Client: My target is a bacterial single-stranded DNA-binding protein: MVYVAAETNIRYKGEAMNNCMLTGYLYDDPTIERDEYSEYCEFTLITYEYVRNKKGKKKRYPTYLRLRAWDSGGRTIAKLGREGMKITVNASARNMEPEDDSVIIFRVNQFDFGCLDKE

My starting nanobody is: QVQLQESGGGLVQAGGSLRLSCAASGSINDNYVRGWYRQAPGKQRELVAVILRSVTRSADSVKGRFTISRDNAKNTVYLQMDSLRPEDTAVYYCNAENVFNSGLNYWGQGTQVTVSS

How does it sit?

Consultant: Every structure and outcome here is a prediction from modelled complexes, not a measurement. Numbering runs sequentially along each chain. The nanobody covers the target helix spanning Ser72 to Leu80. In CDR3, Glu97 forms salt bridges with target Arg75 and Lys79, while Asn98, Val99 and Ser102 hydrogen-bond to target Ser72. CDR2 rests against target Leu80 and reaches Asp29 and Asp112 with two arginines.

Client: Do asparagine in place of Val50 and histidine in place of Glu97 sacrifice binding strength?

Consultant: Yes, predicted strength falls sharply, and no reliable pose emerges. Val50 lies against target Lys79 and Leu80, where asparagine is probably too polar, and histidine lacks Glu97's negative charge.

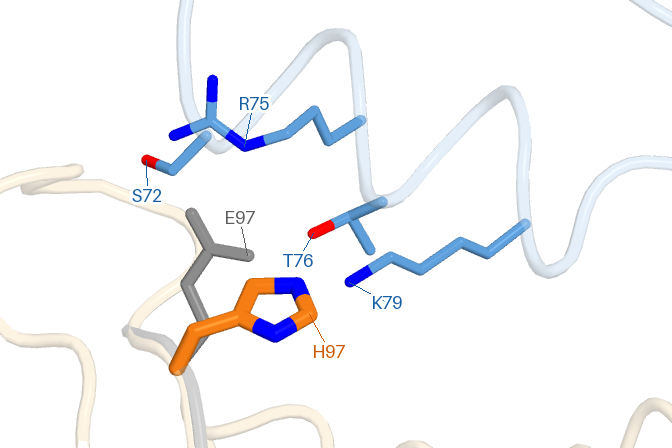
Histidine in place of Glu97, overlaid on the starting pose near target Arg75 and Lys79, with the old side chain gray, the new orange and target residues blue. These views use one predicted model apiece and draw its polar contacts as dashes; the text counts only contacts that most of the models share.

Client: Could glutamine in place of Glu97 and tryptophan in place of Ser102 give a tighter hold?

Consultant: No, the predicted hold is far looser, with no dependable pose. Glutamine has glutamate's shape but cannot form salt bridges, and tryptophan removes the small hydroxyl bonding to target Ser72 and Arg75.

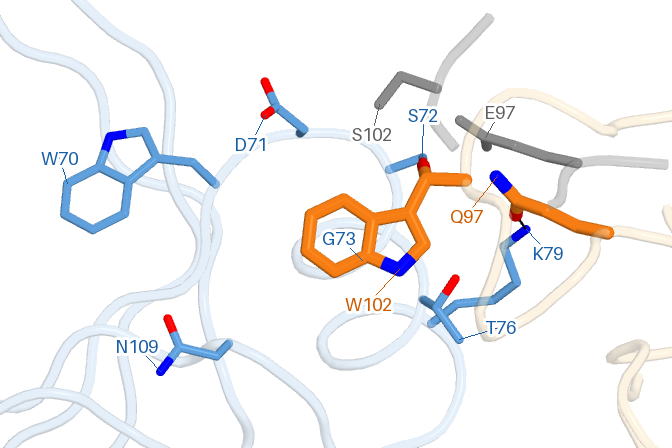
Tryptophan in place of Ser102 and glutamine in place of Glu97, near target Ser72 and Lys79.

Client: So if I introduce glycine in place of Leu52 and aspartate in place of Asn101, does binding go down?

Consultant: Yes, predicted binding drops, and the placement becomes uncertain. Asn101 only grazes target Ser72, so I suspect the loss of Leu52's hydrophobic contact with target Leu80.

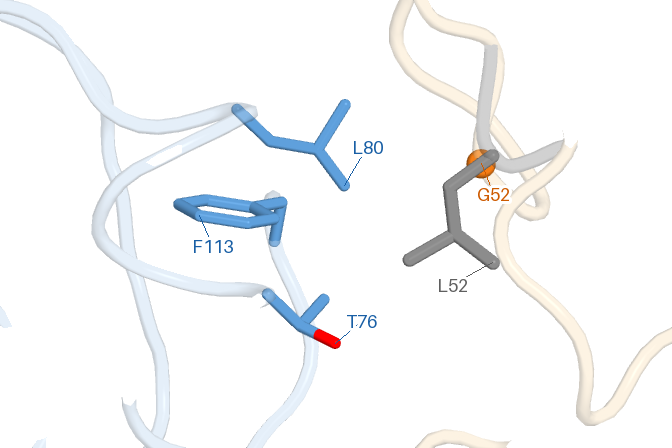
Glycine in place of Leu52, near target Leu80.

Client: Do glutamine in place of Arg57 and tyrosine in place of Phe100 cost strength?

Consultant: No, predicted strength improves, making this the current lead. In CDR2, Gln57 gives up a salt bridge to target Asp29, but removes a positive charge beside target Arg82 and bonds to target Leu80's backbone. Phe100 only brushes target Ser72, whereas Tyr100 lies against target Gln110 and Phe111 and bonds to the latter's backbone. Framework Leu47 also gains contact with target Lys79. Either mutation could be responsible.

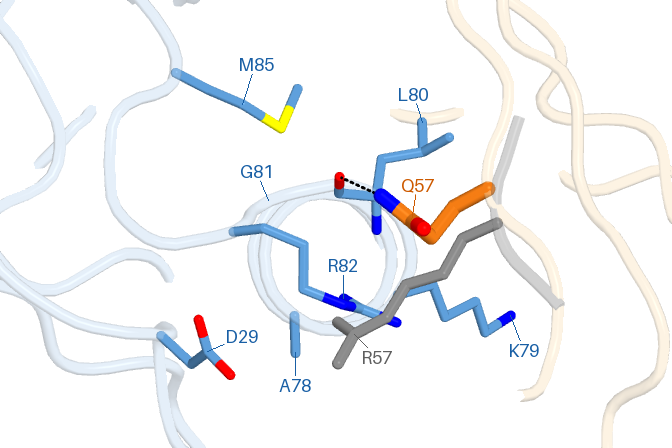
Glutamine in place of Arg57, near target Asp29, Leu80 and Arg82.

Client: Could leucine in place of Val33 and glutamate in place of Asn101 tighten the hold?

Consultant: Yes, the modelled hold is tighter, and both carry forward into the current lead. In CDR1, Val33 touches target Thr76, while the longer leucine also reaches Lys79. Binder position 101 still only skims the target, so added packing is the likelier explanation.

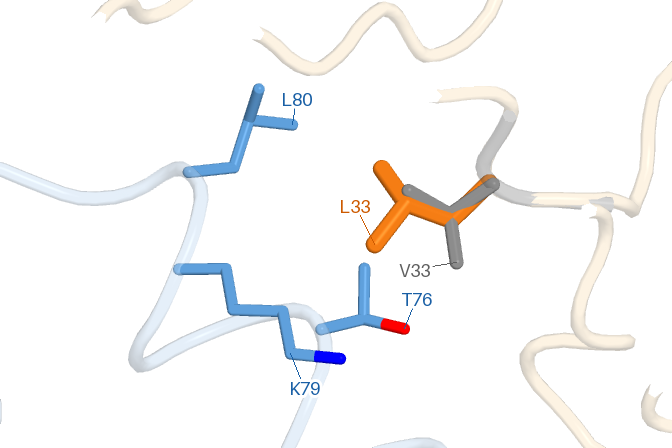
Leucine in place of Val33, near target Thr76 and Lys79.

Client: With proline in place of Tyr100 and arginine in place of Ser102, does binding go down?

Consultant: Yes, steeply, in the prediction. Proline loses the tyrosine's contacts with target Gln110 and Phe111. Arginine trades the serine's hydrogen bonds to target Ser72 for mere contact with Asp71.

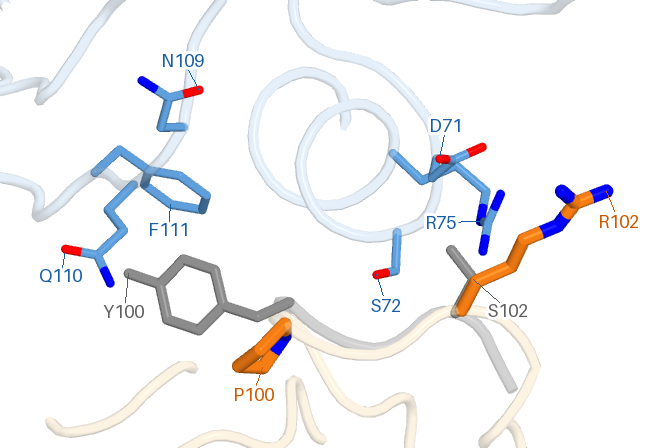
Arginine in place of Ser102 and proline in place of Tyr100, near target Asp71, Ser72 and Phe111.

Client: Do arginine in place of Asn98 and tryptophan in place of Val99 sacrifice strength?

Consultant: Yes, a great deal of predicted strength. Both keep their backbone bonds, but their neighbors suffer: Glu97 stops packing against target Ser72, and Tyr100 loses target Gln110 and its bond to Phe111. The extra bulk may displace the loop.

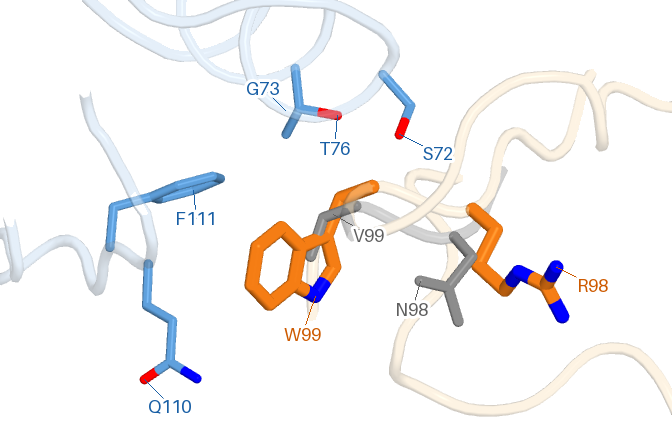
Tryptophan in place of Val99 and arginine in place of Asn98, near target Ser72, Thr76 and Phe111.

Client: Could phenylalanine in place of Leu33 and phenylalanine in place of Ser58 strengthen the grip?

Consultant: No, the expected grip is much looser, without a trustworthy pose. Ser58 hardly meets target Arg82, whereas Leu33 fits against target Thr76 and Lys79, where a rigid ring may be too large.

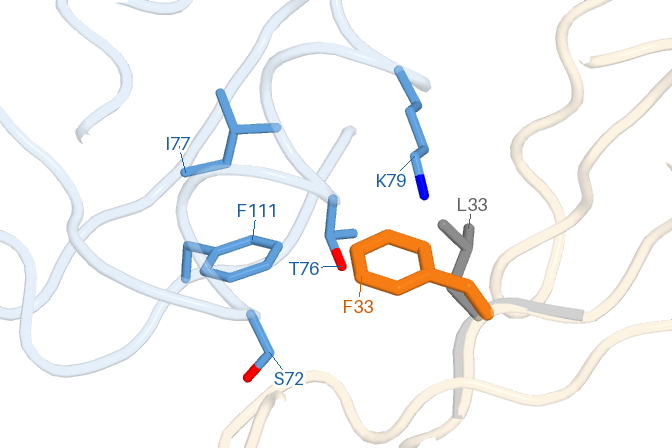
Phenylalanine in place of Leu33, overlaid on the lead's pose near target Thr76 and Lys79.

Client: If I introduce proline in place of Leu33 and serine in place of Glu97, does binding fall?

Consultant: Yes, predicted binding plunges, and the model finds no convincing placement. Both original residues meet target Lys79. Serine cannot pair with its charge, and proline has less reach and may distort the backbone.

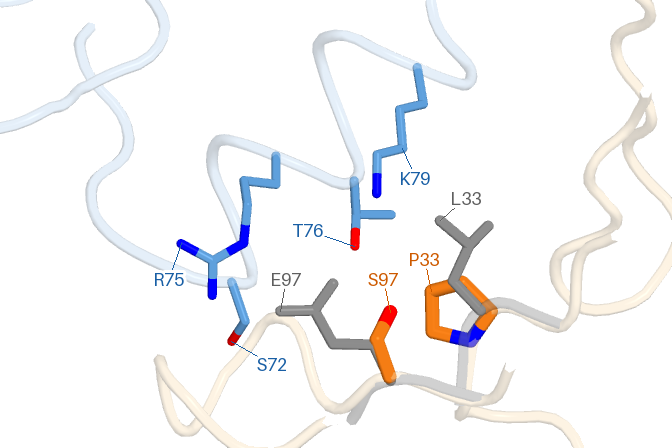
Serine in place of Glu97 and proline in place of Leu33, overlaid on the lead's pose near target Arg75 and Lys79.

Client: Do tryptophan in place of Glu97 and serine in place of Glu101 cost strength?

Consultant: Yes, the computed loss is large, with the pose unresolved. Both remove a negative charge, but only Glu97 makes salt bridges, so a bulky neutral ring facing target Arg75 and Lys79 is the likelier problem.

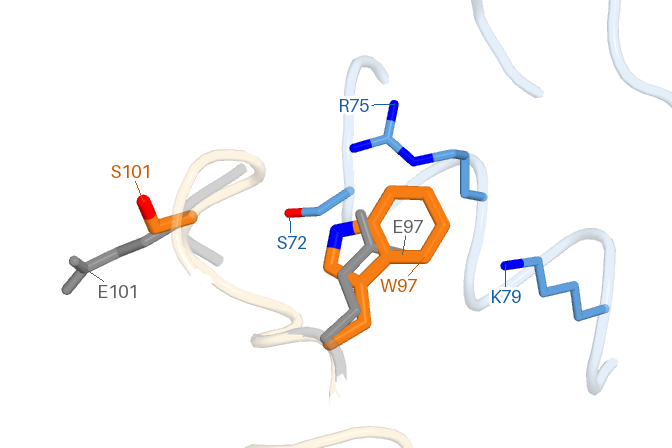
Tryptophan in place of Glu97 and serine in place of Glu101, overlaid on the lead's pose near target Ser72, Arg75 and Lys79.

Client: Could glutamine in place of Val99 and tryptophan in place of Ser102 give a tighter hold?

Consultant: No, a far looser one is predicted. Polar glutamine keeps the backbone bonds but loses valine's packing against target Thr76 and Phe111. Tryptophan forfeits the bonds to target Ser72, and binder Tyr100 loses its backbone partner.

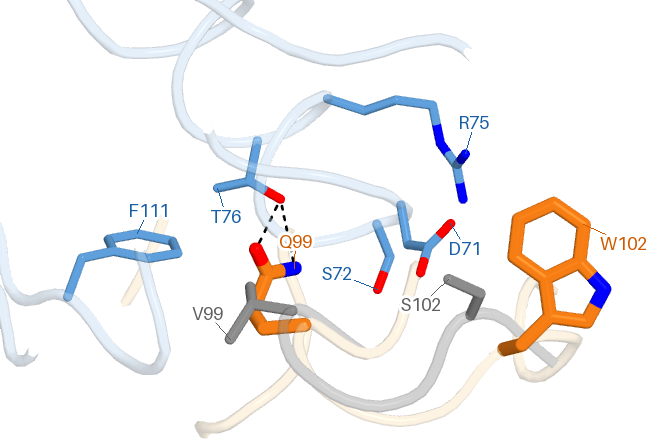
Glutamine in place of Val99 and tryptophan in place of Ser102, near target Ser72, Thr76 and Phe111.

Client: So with aspartate in place of Glu97 and arginine in place of Asn98, does binding go down?

Consultant: Yes, predicted binding drops. Aspartate keeps the salt bridge to target Arg75 but, one carbon shorter, misses Lys79, suggesting that reach matters alongside charge. Arg98 retains its backbone bond to target Ser72, though binder Ser102 loses one bond there.

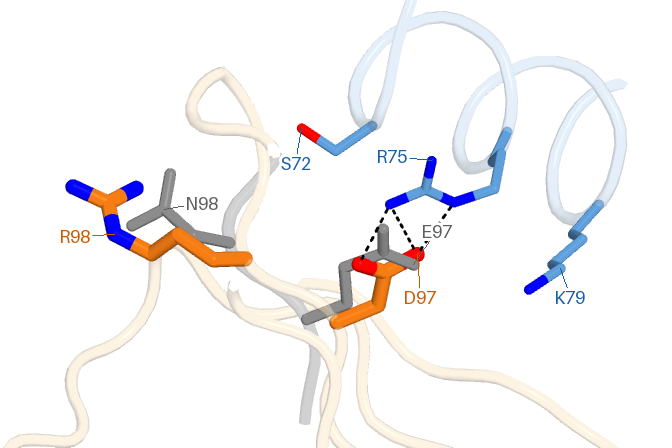
Aspartate in place of Glu97 and arginine in place of Asn98, near target Ser72, Arg75 and Lys79.

Client: Do glycine in place of Arg53 and glycine in place of Glu97 sacrifice strength?

Consultant: Yes, predicted strength collapses, and no credible pose remains. The variant removes Arg53's salt bridge to target Asp112 along with Glu97's to the helix, and glycines may also make both loops floppier.

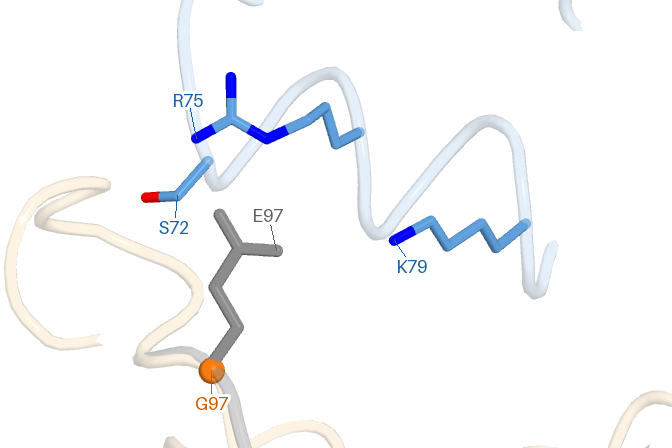
Glycine in place of Glu97, overlaid on the lead's pose near target Arg75 and Lys79.

Client: Could arginine in place of Gln57 and phenylalanine in place of Tyr100 tighten the hold?

Consultant: No, restoring these starting residues loosens the modelled hold. Arginine bonds to the backbone of target Ala78, Lys79 and Gly81 but again sits beside positive Arg82. Phenylalanine, lacking the hydroxyl, keeps target Gln110 and loses Phe111. Their separate effects remain unknown.

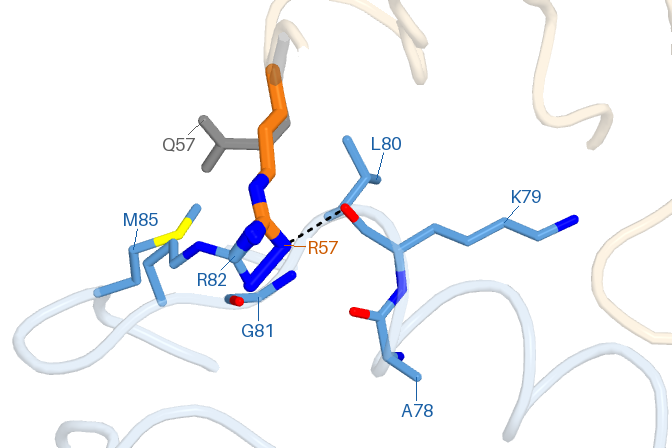
Arginine in place of Gln57, near target Lys79, Gly81 and Arg82.

Client: If I introduce lysine in place of Leu33 and aspartate in place of Tyr100, does binding drop?

Consultant: Yes, heavily in the prediction, and the placement is unreliable. Lysine would bring a positive charge beside target Lys79, while aspartate has no ring to lay against target Gln110 and Phe111.

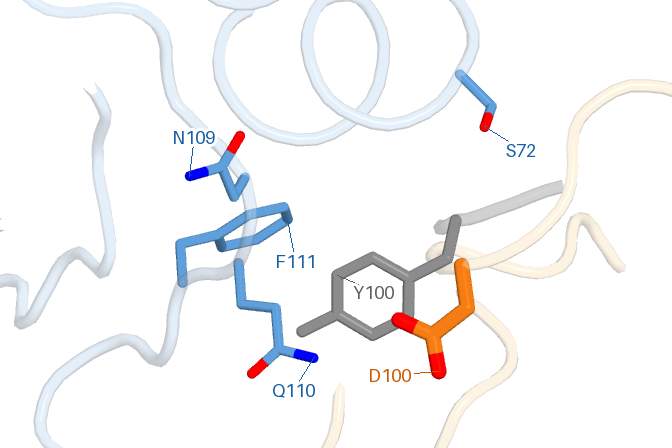
Aspartate in place of Tyr100, overlaid on the lead's pose near target Gln110 and Phe111.

Client: Do threonine in place of Leu33 and tryptophan in place of Ser54 cost strength?

Consultant: Yes, predicted strength declines. Threonine, like the similarly sized valine, reaches target Thr76 but not Lys79. In CDR2, tryptophan only skims the target around Phe113, and neighboring Val55 loses its contact with that residue.

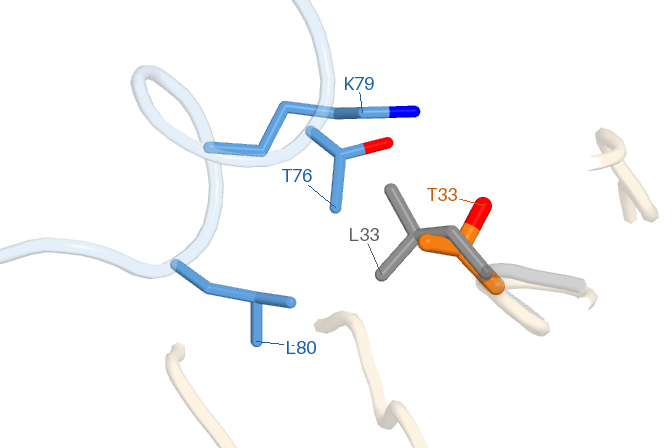
Threonine in place of Leu33, near target Thr76 and Lys79.

Client: Could asparagine in place of Ser54 and glutamine in place of Glu101 give a tighter hold?

Consultant: No, the predicted hold stays similar, so the current lead stands. Ser54 only grazes target Lys118, and asparagine makes no lasting contact. Gln101 brushes target Ser72 just as glutamate does, suggesting that charge matters little there.

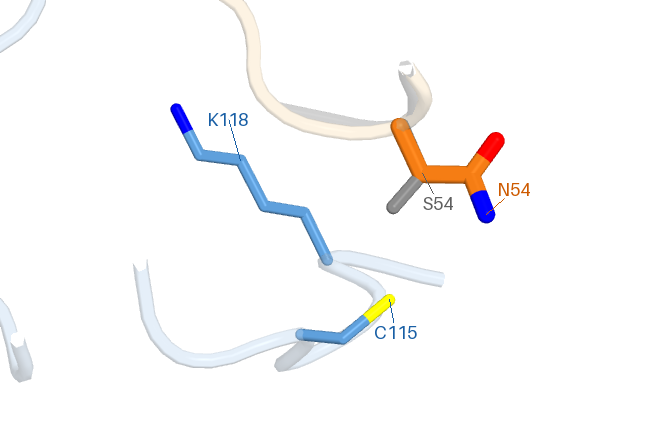
Asparagine in place of Ser54, near target Cys115 and Lys118.

Client: Which design comes out best overall?

Consultant: The one carrying Leu33, Gln57, Tyr100 and Glu101, which is predicted to bind far better than the start, with a confidently modelled interface: QVQLQESGGGLVQAGGSLRLSCAASGSINDNYLRGWYRQAPGKQRELVAVILRSVTQSADSVKGRFTISRDNAKNTVYLQMDSLRPEDTAVYYCNAENVYESGLNYWGQGTQVTVSS

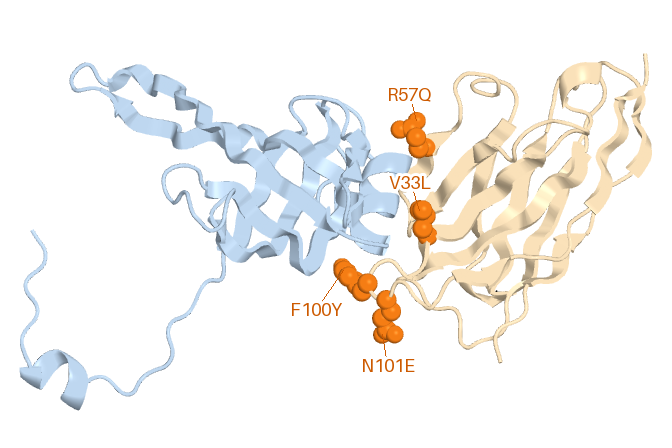
The whole final complex, with the target pale blue, the binder pale orange and side chains that differ from the start as orange spheres.

Client: What does this target want from a binder?

Consultant: Mutations come in pairs here, so individual roles are inferred. The predictions favor glutamate at binder position 97, with the charge and length to bridge target Arg75 and Lys79. Around it they favor moderately sized hydrophobic residues: Leu33, Val50, Leu52 and Val99, covering target Thr76, Lys79, Leu80 and Phe111.

They also favor binder Tyr100 against target Gln110 and Phe111, a small hydroxyl at 102 for target Ser72, neutral glutamine at 57 beside target Arg82, and keeping Arg53 opposite target Asp112. Binder positions 54 and 101 appear to tolerate modest polar swaps.

They disfavor neutralizing or shortening binder Glu97, adding bulk at 98, 99 or 102, putting rings or charges at 33, and stripping away the hydrophobic contacts along the target's helix.